A tyrosine on a strand of the target, a choloylglycine hydrolase/NAAA C-terminal domain-containing protein from Eubacteriales, marks the site: both a strand and the helix of a 74-residue minibinder lean on it.

Target sequence: MPQIEAGNASETYWGNIQLKPFGQGAGTRLLPGGYTSPERFVKTAYQKTHIPLPKNRIEAVMAVFHLMESVSIPKGVIITERNTYDYTQYAALMNTHTCEYFFRTYDNSQIATASLWDRYEYSVRPICLGKLNRPVVFEKVPNP

Starting binder sequence: MSEELFYDDDDGRLIGLFPLDDGSFFVAEAADDDPDDPDDPLPRNGNGDDEVDDDDILAMARRMLEIVRALRAA

The predicted pose of the binder on its target:
């Protein structure tokens, strides 16, 4: 999918606030912003074809989570027919070569990792990795 | 490579592939689900609490490992 250049802008208002054309990247206003499956697919397909290929493990993990976050559903914006919320409860990834597992949850965006290889599934002692949701702890920037 | 980076399956999951420069992939999943749905709870499908398992991470990782295995078999 070709990269969308800064394109023609139209005047858009939210109430009395004018949403002026943005400089670089204004053409991305053509991408769908809704949370339906087709819209999220189009948005992620655009991003995938334009994100630079990561150079190392850390860049790869961060790039994938950035892409997934861009289409994540916040709690409250999708109401089910049961009058409850449908939202992105977690995002996870696994490397197909190493089977290294990374995840983050709705209530804790810190990326966590676990090493899962087939051999652990056959161990005599059960492996325990813990609960899905972990309390967030805000990191304080150190004072001099 | 597949055009379906993120595919929303019938279980309310976004599943996608992200290629790396060494030829491997990340399989990525986002679970978009209603945790209050008694028919579709995350890893512990509303079973009784006889031996409620606190190991949600293992359950999630095993599910993703099965996806990886299925992709390798195809």
């Amino acid at each position: 999918m070709p990269q969308i250049e800064a394109g023609n802008a139209s005047e858009t208002y939210w109430g009395n606030i004018q949403l002026k054309p943005f400089g670089q990247g204004a053409g991305t206003r053509l991408l769908p912003g809704g949370y339906t499956s087709p819209e999220r697919f189009v948005k992620t397909a655009y991003q995938k074809t334009h994100i630079p290929l990561p150079k190392n493990r850390i860049e790869a993990v961060m790039a994938v989570f950035h892409l997934m976050e861009s289409v994540s559903i916040p709690k409250g914006v999708i109401i089910t027919e049961r009058n409850t919320y449908d939202y992105t409860q977690y995002a996870a990834l696994m490397n197909t070569h190493t089977c290294e597992y990374f995840f983050r949850t709705y209530d804790n965006s810190q990326i966590a990792t676990a090493s899962l290889w087939d051999r652990y599934e056959y161990s005599v002692r059960p492996i325990c990795l813990g609960k899905l949701n972990r309390p967030v702890v805000f990191e304080k920037v150190p004072n001099p | 490579m597949s055009e379906e980076l993120f595919y929303d399956d019938d279980d309310g999951r976004l599943i996608g592939l992200f290629p790396l420069d060494d030829g491997s992939f990340f399989v990525a999943e986002a679970a978009d689900d209603d945790p209050d749905d008694p028919d579709d709870p995350l890893p512990r499908n509303g079973n009784g609490d006889d031996e409620v398992d606190d190991d949600d991470i293992l359950a999630m990782a095993r599910r993703m490992l099965e996806i990886v295995r299925a992709l390798r078999a195809a």

All structures and binding verdicts here come from computation, not from experiment.

The binder's third strand pairs with the target backbone around that tyrosine, Y90, and its helix lies over target M94, Y101 and F103. Each trial mutates the template, meaning the best binder so far.

Problem: How does I57H, early in the helix, affect the design?

Solution: Predicted affinity decreases. Binder I57 nestles against target F103, L129 and L132 and shares a backbone hydrogen bond with target G130, whereas the histidine variant cannot be placed reliably. A polar ring probably suits this greasy patch poorly.

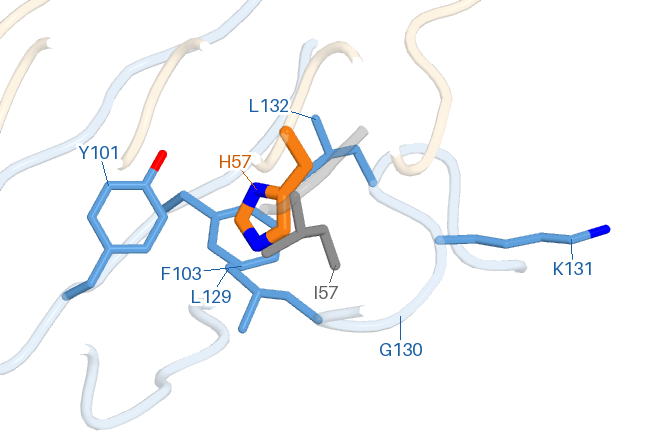
I57H, with the old side chain gray and the new one orange, near target Y101, F103, L129 and L132 in blue. Throughout, dashed lines are the polar contacts of just the one model drawn; the text counts only contacts that most of the models share.

Problem: What follows from D36N/R63Q, in a loop and the helix?

Solution: The pair underperforms in silico. In the template, the backbone of D36 hydrogen-bonds to target R82, and binder R63 only grazes target Y90. Each mutation removes a charge, but with no dependable model of the new complex, the cause stays open.

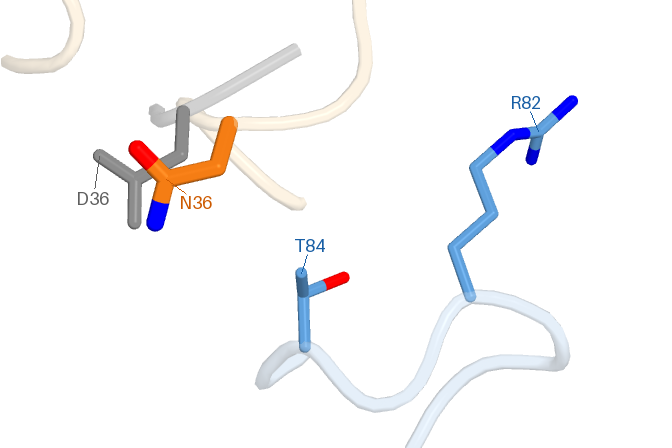
D36N beside target R82 and T84.

Problem: What does E29S do in the third strand?

Solution: Predicted affinity increases, and this becomes the template. Serine gives up glutamate's hydrogen bond and packing with target Y90 but keeps the backbone pairing with target A92. The binder shifts, bringing its F18 against target K48 and its L20 against target P54, while some loop contacts lapse. The shorter side chain may let the whole binder settle better.

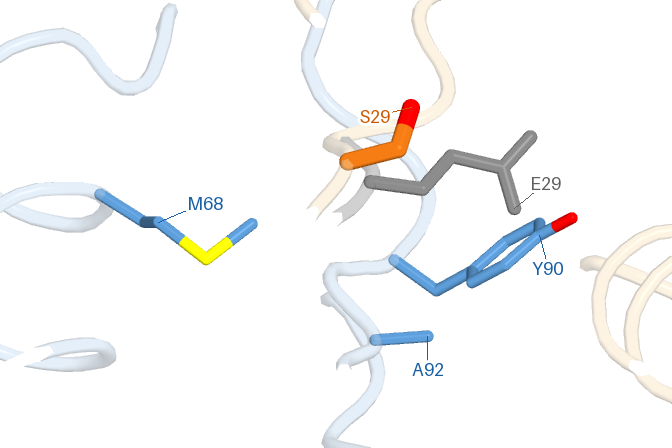
E29S with target M68, Y90 and A92.

Problem: How do the helix mutations L58V/M60I fare?

Solution: Predicted affinity is much lower. Binder L58 rests on target L132 and binder M60 on target Y90, but the variant finds no reliable placement. Both new side chains branch close to the backbone, which could strain the helix or spoil its fit.

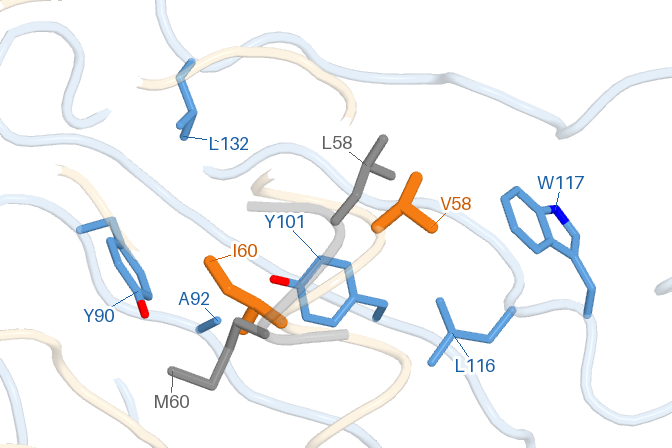
L58V/M60I near target Y90, Y101 and L132.

Problem: What happens with F25S/A30L, toward opposite ends of the third strand?

Solution: The design is predicted to bind far more tightly, and both mutations are carried forward. Where alanine hardly reaches the target, leucine packs against target M68, V71, T88 and A91. Binder S25 keeps the backbone hydrogen bonds and packing that phenylalanine makes with target T96. Filling a largely hydrophobic hollow is a plausible explanation, although the trial does not separate the mutations.

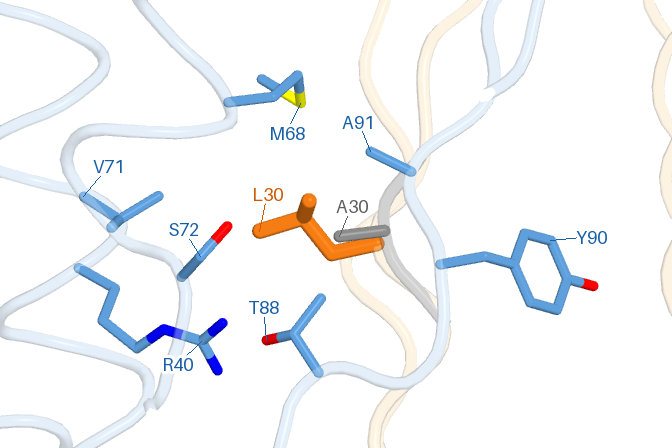
A30L among target M68, V71, T88 and A91.

Problem: What is the effect of V52Q/R72Q, just before the helix and near its end?

Solution: Predicted affinity is lower. Binder V52 packs against target Q89, Y90, T105 and N133, while glutamine there holds no lasting contact. Binder Q72 keeps arginine's hydrogen bond to the backbone of target T96 but loses the one to target H97. The binder also shifts, and either loss could matter.

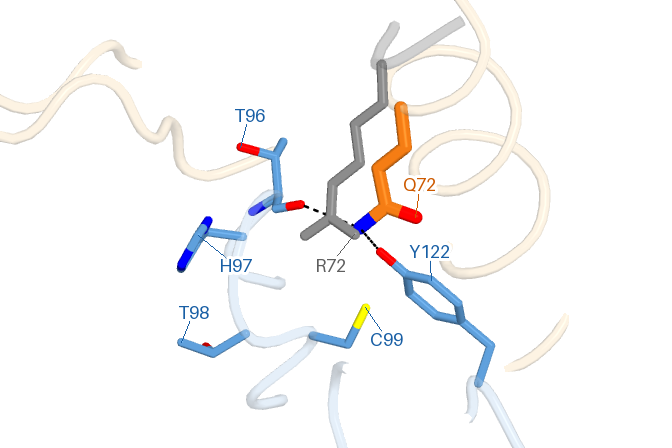
R72Q near target T96 and H97.

Problem: How does S25L, in the third strand, compare with the template?

Solution: It underperforms in silico. Leucine makes the same backbone hydrogen bonds and packing with target T96 as serine, so the local contacts do not explain the result. Farther away, binder L5 gains packing while binder F6 and F18 lose some.

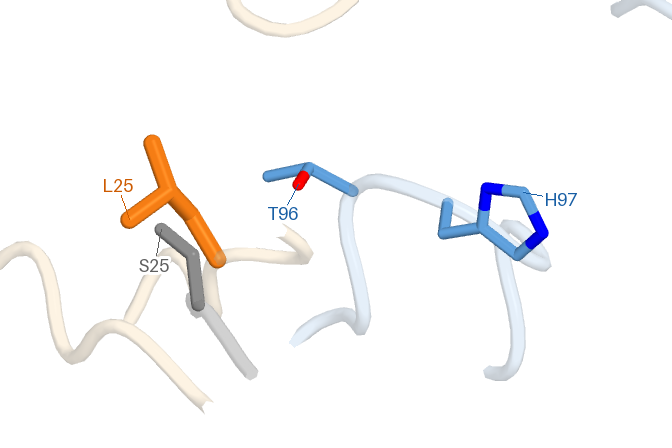
S25L beside target T96 and H97.

Problem: What comes of the charge reversal D32K at the end of the third strand?

Solution: Predicted affinity decreases sharply. Aspartate forms a salt bridge with target R40 and a hydrogen bond with target T88. Lysine makes neither and merely brushes target Y87 and Q89. Since this mutation stands alone, it is good evidence that the position prefers a negative charge, presumably to complement the arginine.

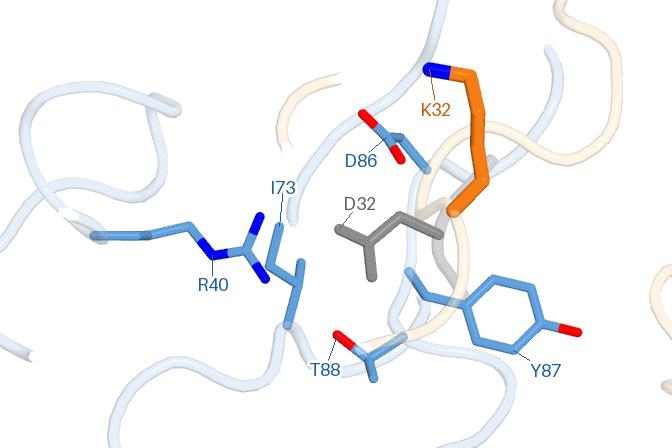
D32K with target R40, Y87 and T88.

Problem: Where does I57Q/L58V, early in the helix, leave the design?

Solution: It is predicted to bind more weakly. Glutamine retains packing with target Y90, F103 and L132, and hydrogen-bonds to target Y101 without packing against it as isoleucine does. Binder V58 touches target L129 in place of L132, and binder V52 loses its hold on target N133. As with histidine earlier, a polar group at binder position 57 may be costly to bury, though valine could share the blame.

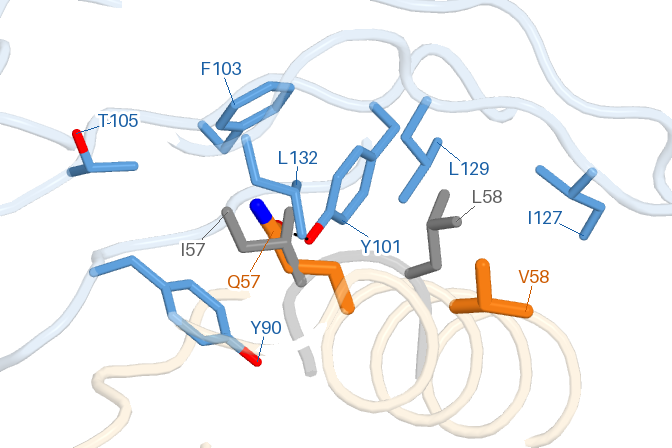
I57Q/L58V near target Y101, F103, L129 and L132.

Problem: How does G16V/D33N, in the second strand and the loop after the third, turn out?

Solution: It outperforms the template in silico and replaces it. Glycine has no stable contact, whereas valine reaches target K48 and M68. Asparagine keeps aspartate's backbone pairing with target Y87, exchanges hydrogen bonds to target D86 and Q89 for one to the Y85 backbone, and packs against target Y87 and Q89. Added nonpolar surface may help, as may removing a negative charge near target D86.

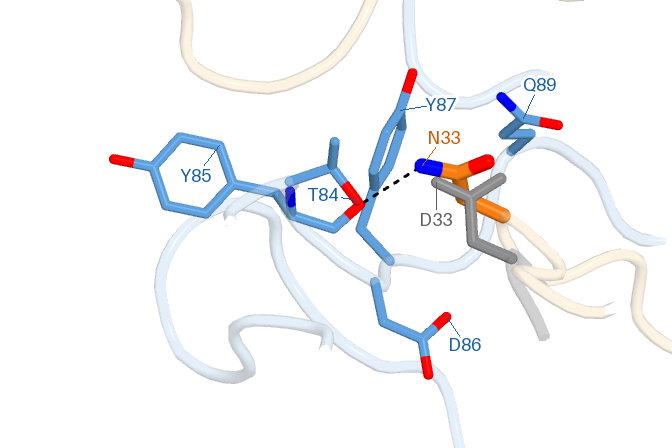
D33N with target Y85, D86, Y87 and Q89.

Problem: What does D56L/L58A do near the start of the helix?

Solution: The pair is expected to hurt binding. Leucine still lies against target Y90 and keeps its backbone hydrogen bond, but cannot supply the one from aspartate's side chain. Binder A58 contacts target I127 and L129 instead of L132. Either the missing polar bond or the lost grip on that leucine could account for the decline.

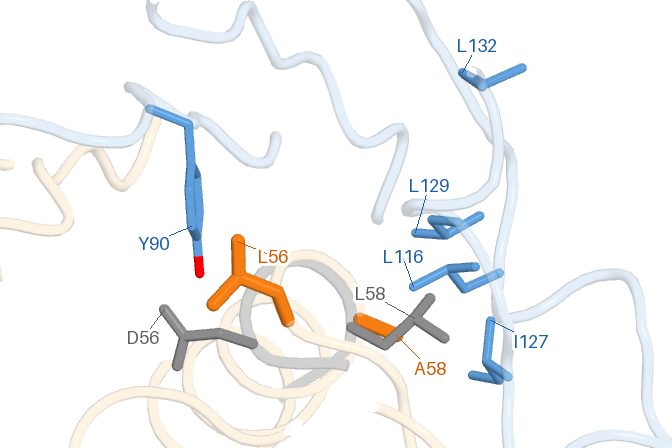
D56L/L58A near target Y90, I127, L129 and L132.

Problem: What results from S24L/D50Q, in the third strand and the loop before the helix?

Solution: Predicted affinity is far lower. Binder S24 hydrogen-bonds to target N95 and touches target H97, while leucine, which has no hydroxyl, meets target A60 instead. The backbone hydrogen bond from binder D50 to target Y87 disappears, as does the salt bridge from binder E4 to target K48. These scattered polar losses may add up.

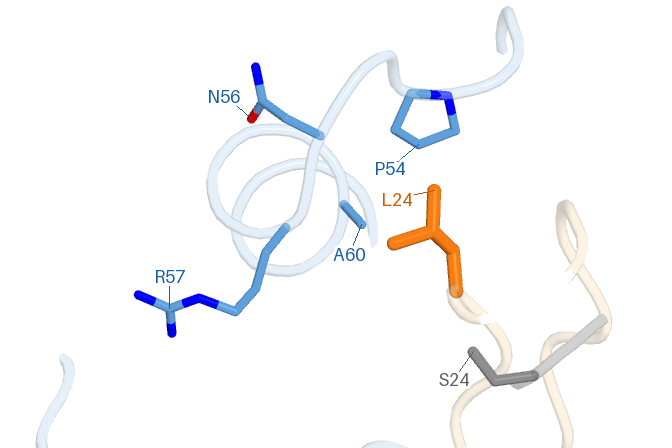
S24L near target P54 and A60, with the old binder superimposed on the new pose.

Problem: How does the design respond to V16Q/P35Q, in the second strand and the long loop?

Solution: Predicted affinity decreases. Binder Q16 trades valine's packing with target K48 and M68 for a hydrogen bond to target T44. Binder Q35 loses proline's contacts with target T80 and R82. The new bond apparently does not repay what the two positions give up.

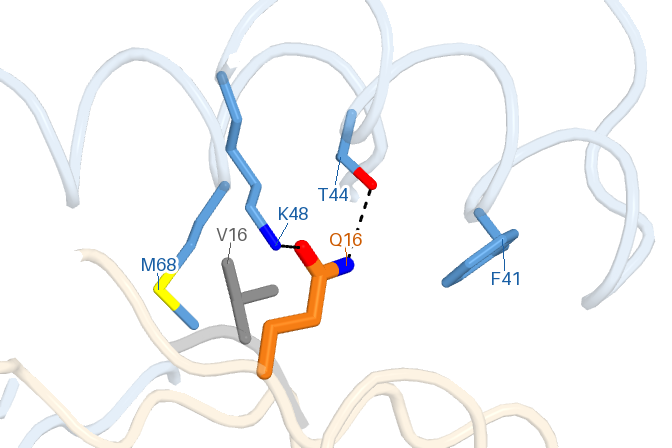
V16Q among target T44, K48 and M68.

Problem: What about F6Y/M64W, in the first strand and the middle of the helix?

Solution: This variant is predicted to bind much more weakly. Binder F6 only skims target F41, and tyrosine makes no consistent contact. Tryptophan meets the same target residues as methionine: A92, L93, M94 and Y101. Its rigid bulk may lever neighboring parts away, since binder S24 loses target N95 and binder L58 loses target L132, but its role is not isolated.

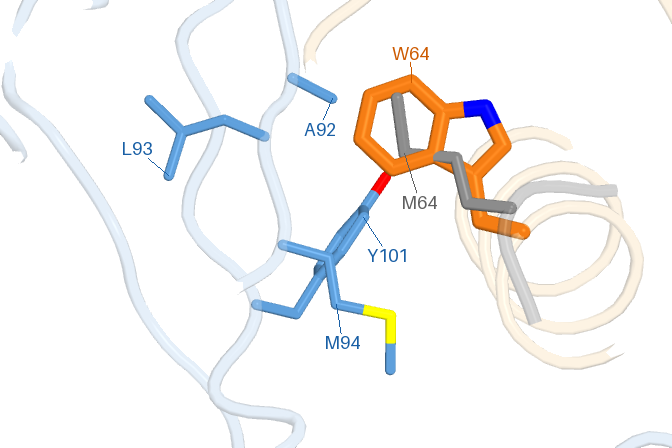
M64W against target A92, L93, M94 and Y101.

Problem: How does E4S/F26L, near the amino terminus and in the third strand, perform?

Solution: Predicted affinity is essentially unchanged, and the template stays. Serine replaces the salt bridge to target K48 with a hydrogen bond. Leucine keeps phenylalanine's contacts with target A60, V64, L93 and N95 but misses V61, M94 and F102. Each replacement seems to preserve enough of the original chemistry.

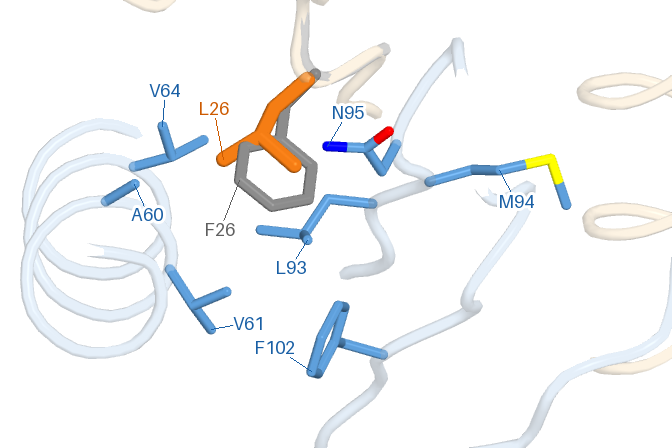
F26L among target A60, V64, L93 and F102.

Problem: What is the outcome of V52L/L65I, before and within the helix?

Solution: Predicted affinity decreases steeply. Binder L52 keeps target T105 and gains Y90, but loses valine's contacts with target Q89 and N133. Binder I65 touches only target M94, where leucine also reaches C99 and W117. Both mutations preserve hydrophobic character, which suggests that shape matters at one or both positions.

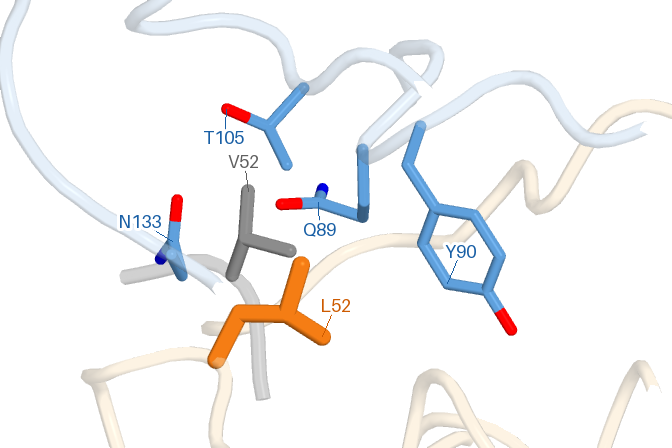
V52L with target Q89, Y90, T105 and N133.

Problem: How does D21A/R72K, in a loop between strands and late in the helix, compare?

Solution: It performs about the same in silico and is not adopted. Alanine touches target L53 just as aspartate does, so that contact appears not to need a charge. Lysine keeps arginine's hydrogen bond to the backbone of target T96 and drops the one to H97. Glutamine drops it too, hinting that the earlier V52Q/R72Q decline owes more to binder position 52.

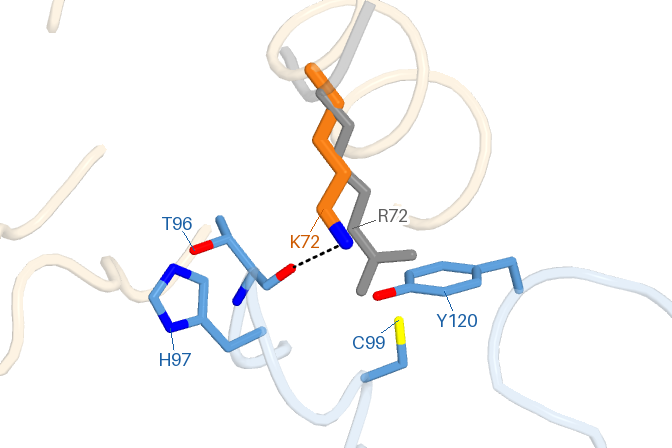
R72K beside target T96 and H97.

Problem: What does L30F/A31V do at adjacent positions of the third strand?

Solution: The pair is expected to hurt binding greatly. Phenylalanine contacts target M68, V71, T88 and A91 as leucine does, and valine retains alanine's backbone pairing with target Q89 and Y90. These unchanged partners offer no explanation. Crowding by the larger side chains is possible, as binder V16 loses target M68 and binder Y7 and N33 lose hydrogen bonds, although other contacts form.

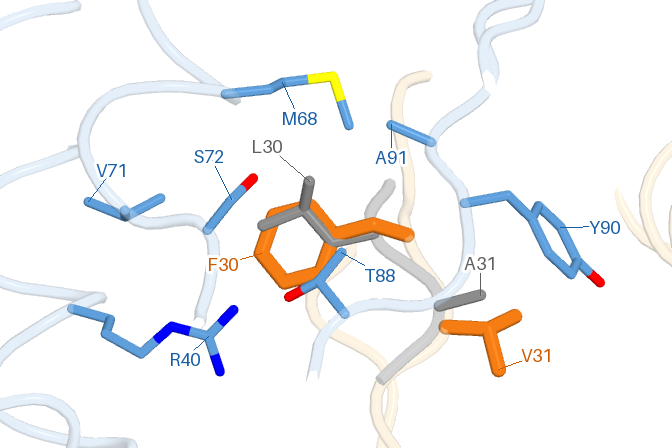
L30F/A31V among target M68, V71, T88, Y90 and A91.

The best design overall carries G16V/F25S/E29S/A30L/D33N. It is predicted to bind far more tightly than the starting binder, and its interface is modelled with confidence.

Final binder sequence: MSEELFYDDDDGRLIVLFPLDDGSSFVASLADNDPDDPDDPLPRNGNGDDEVDDDDILAMARRMLEIVRALRAA

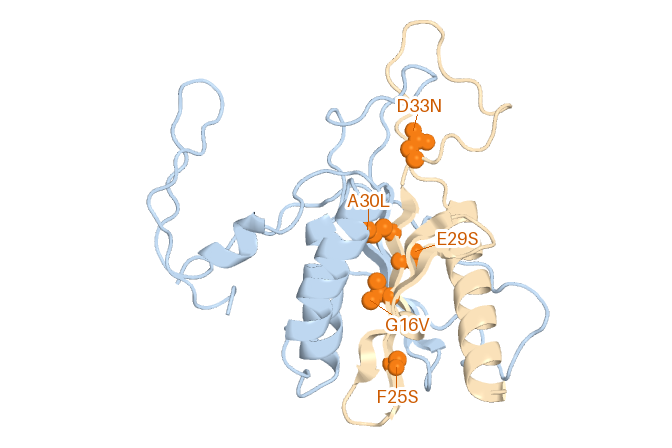
The final complex, with the target pale blue, the binder pale orange and side chains that differ from the start as orange spheres.

Against this target, the predictions favor a binder strand, positions 25 to 31, that pairs with the target backbone from Q89 to T96, with hydrophobic packing on either side. On one side, binder V16 and L30 cover target M68, and binder F26 lies on target V64 and L93, where leucine also seems tolerated. On the other, binder I57, L58, M60, M64 and L65 cover the surface formed by target Y90, M94, Y101, F103 and L132, with binder V52 nearby on target T105.

Among polar residues, the predictions favor aspartate at binder position 32, facing target R40, and small serines at binder positions 25 and 29. Binder S24, N33 and D56 supply hydrogen bonds, though their support comes only from paired mutations. Charges at binder positions 4 and 21 look dispensable, and lysine seems acceptable at 72.

The predictions argue most directly against lysine at binder position 32, histidine at 57 and leucine at 25. Paired trials also caution against glutamine at binder positions 16, 52 and 57, extra bulk at 30, 31 and 64, and shortening or reshaping the hydrophobic side chains at 52, 58, 60 and 65.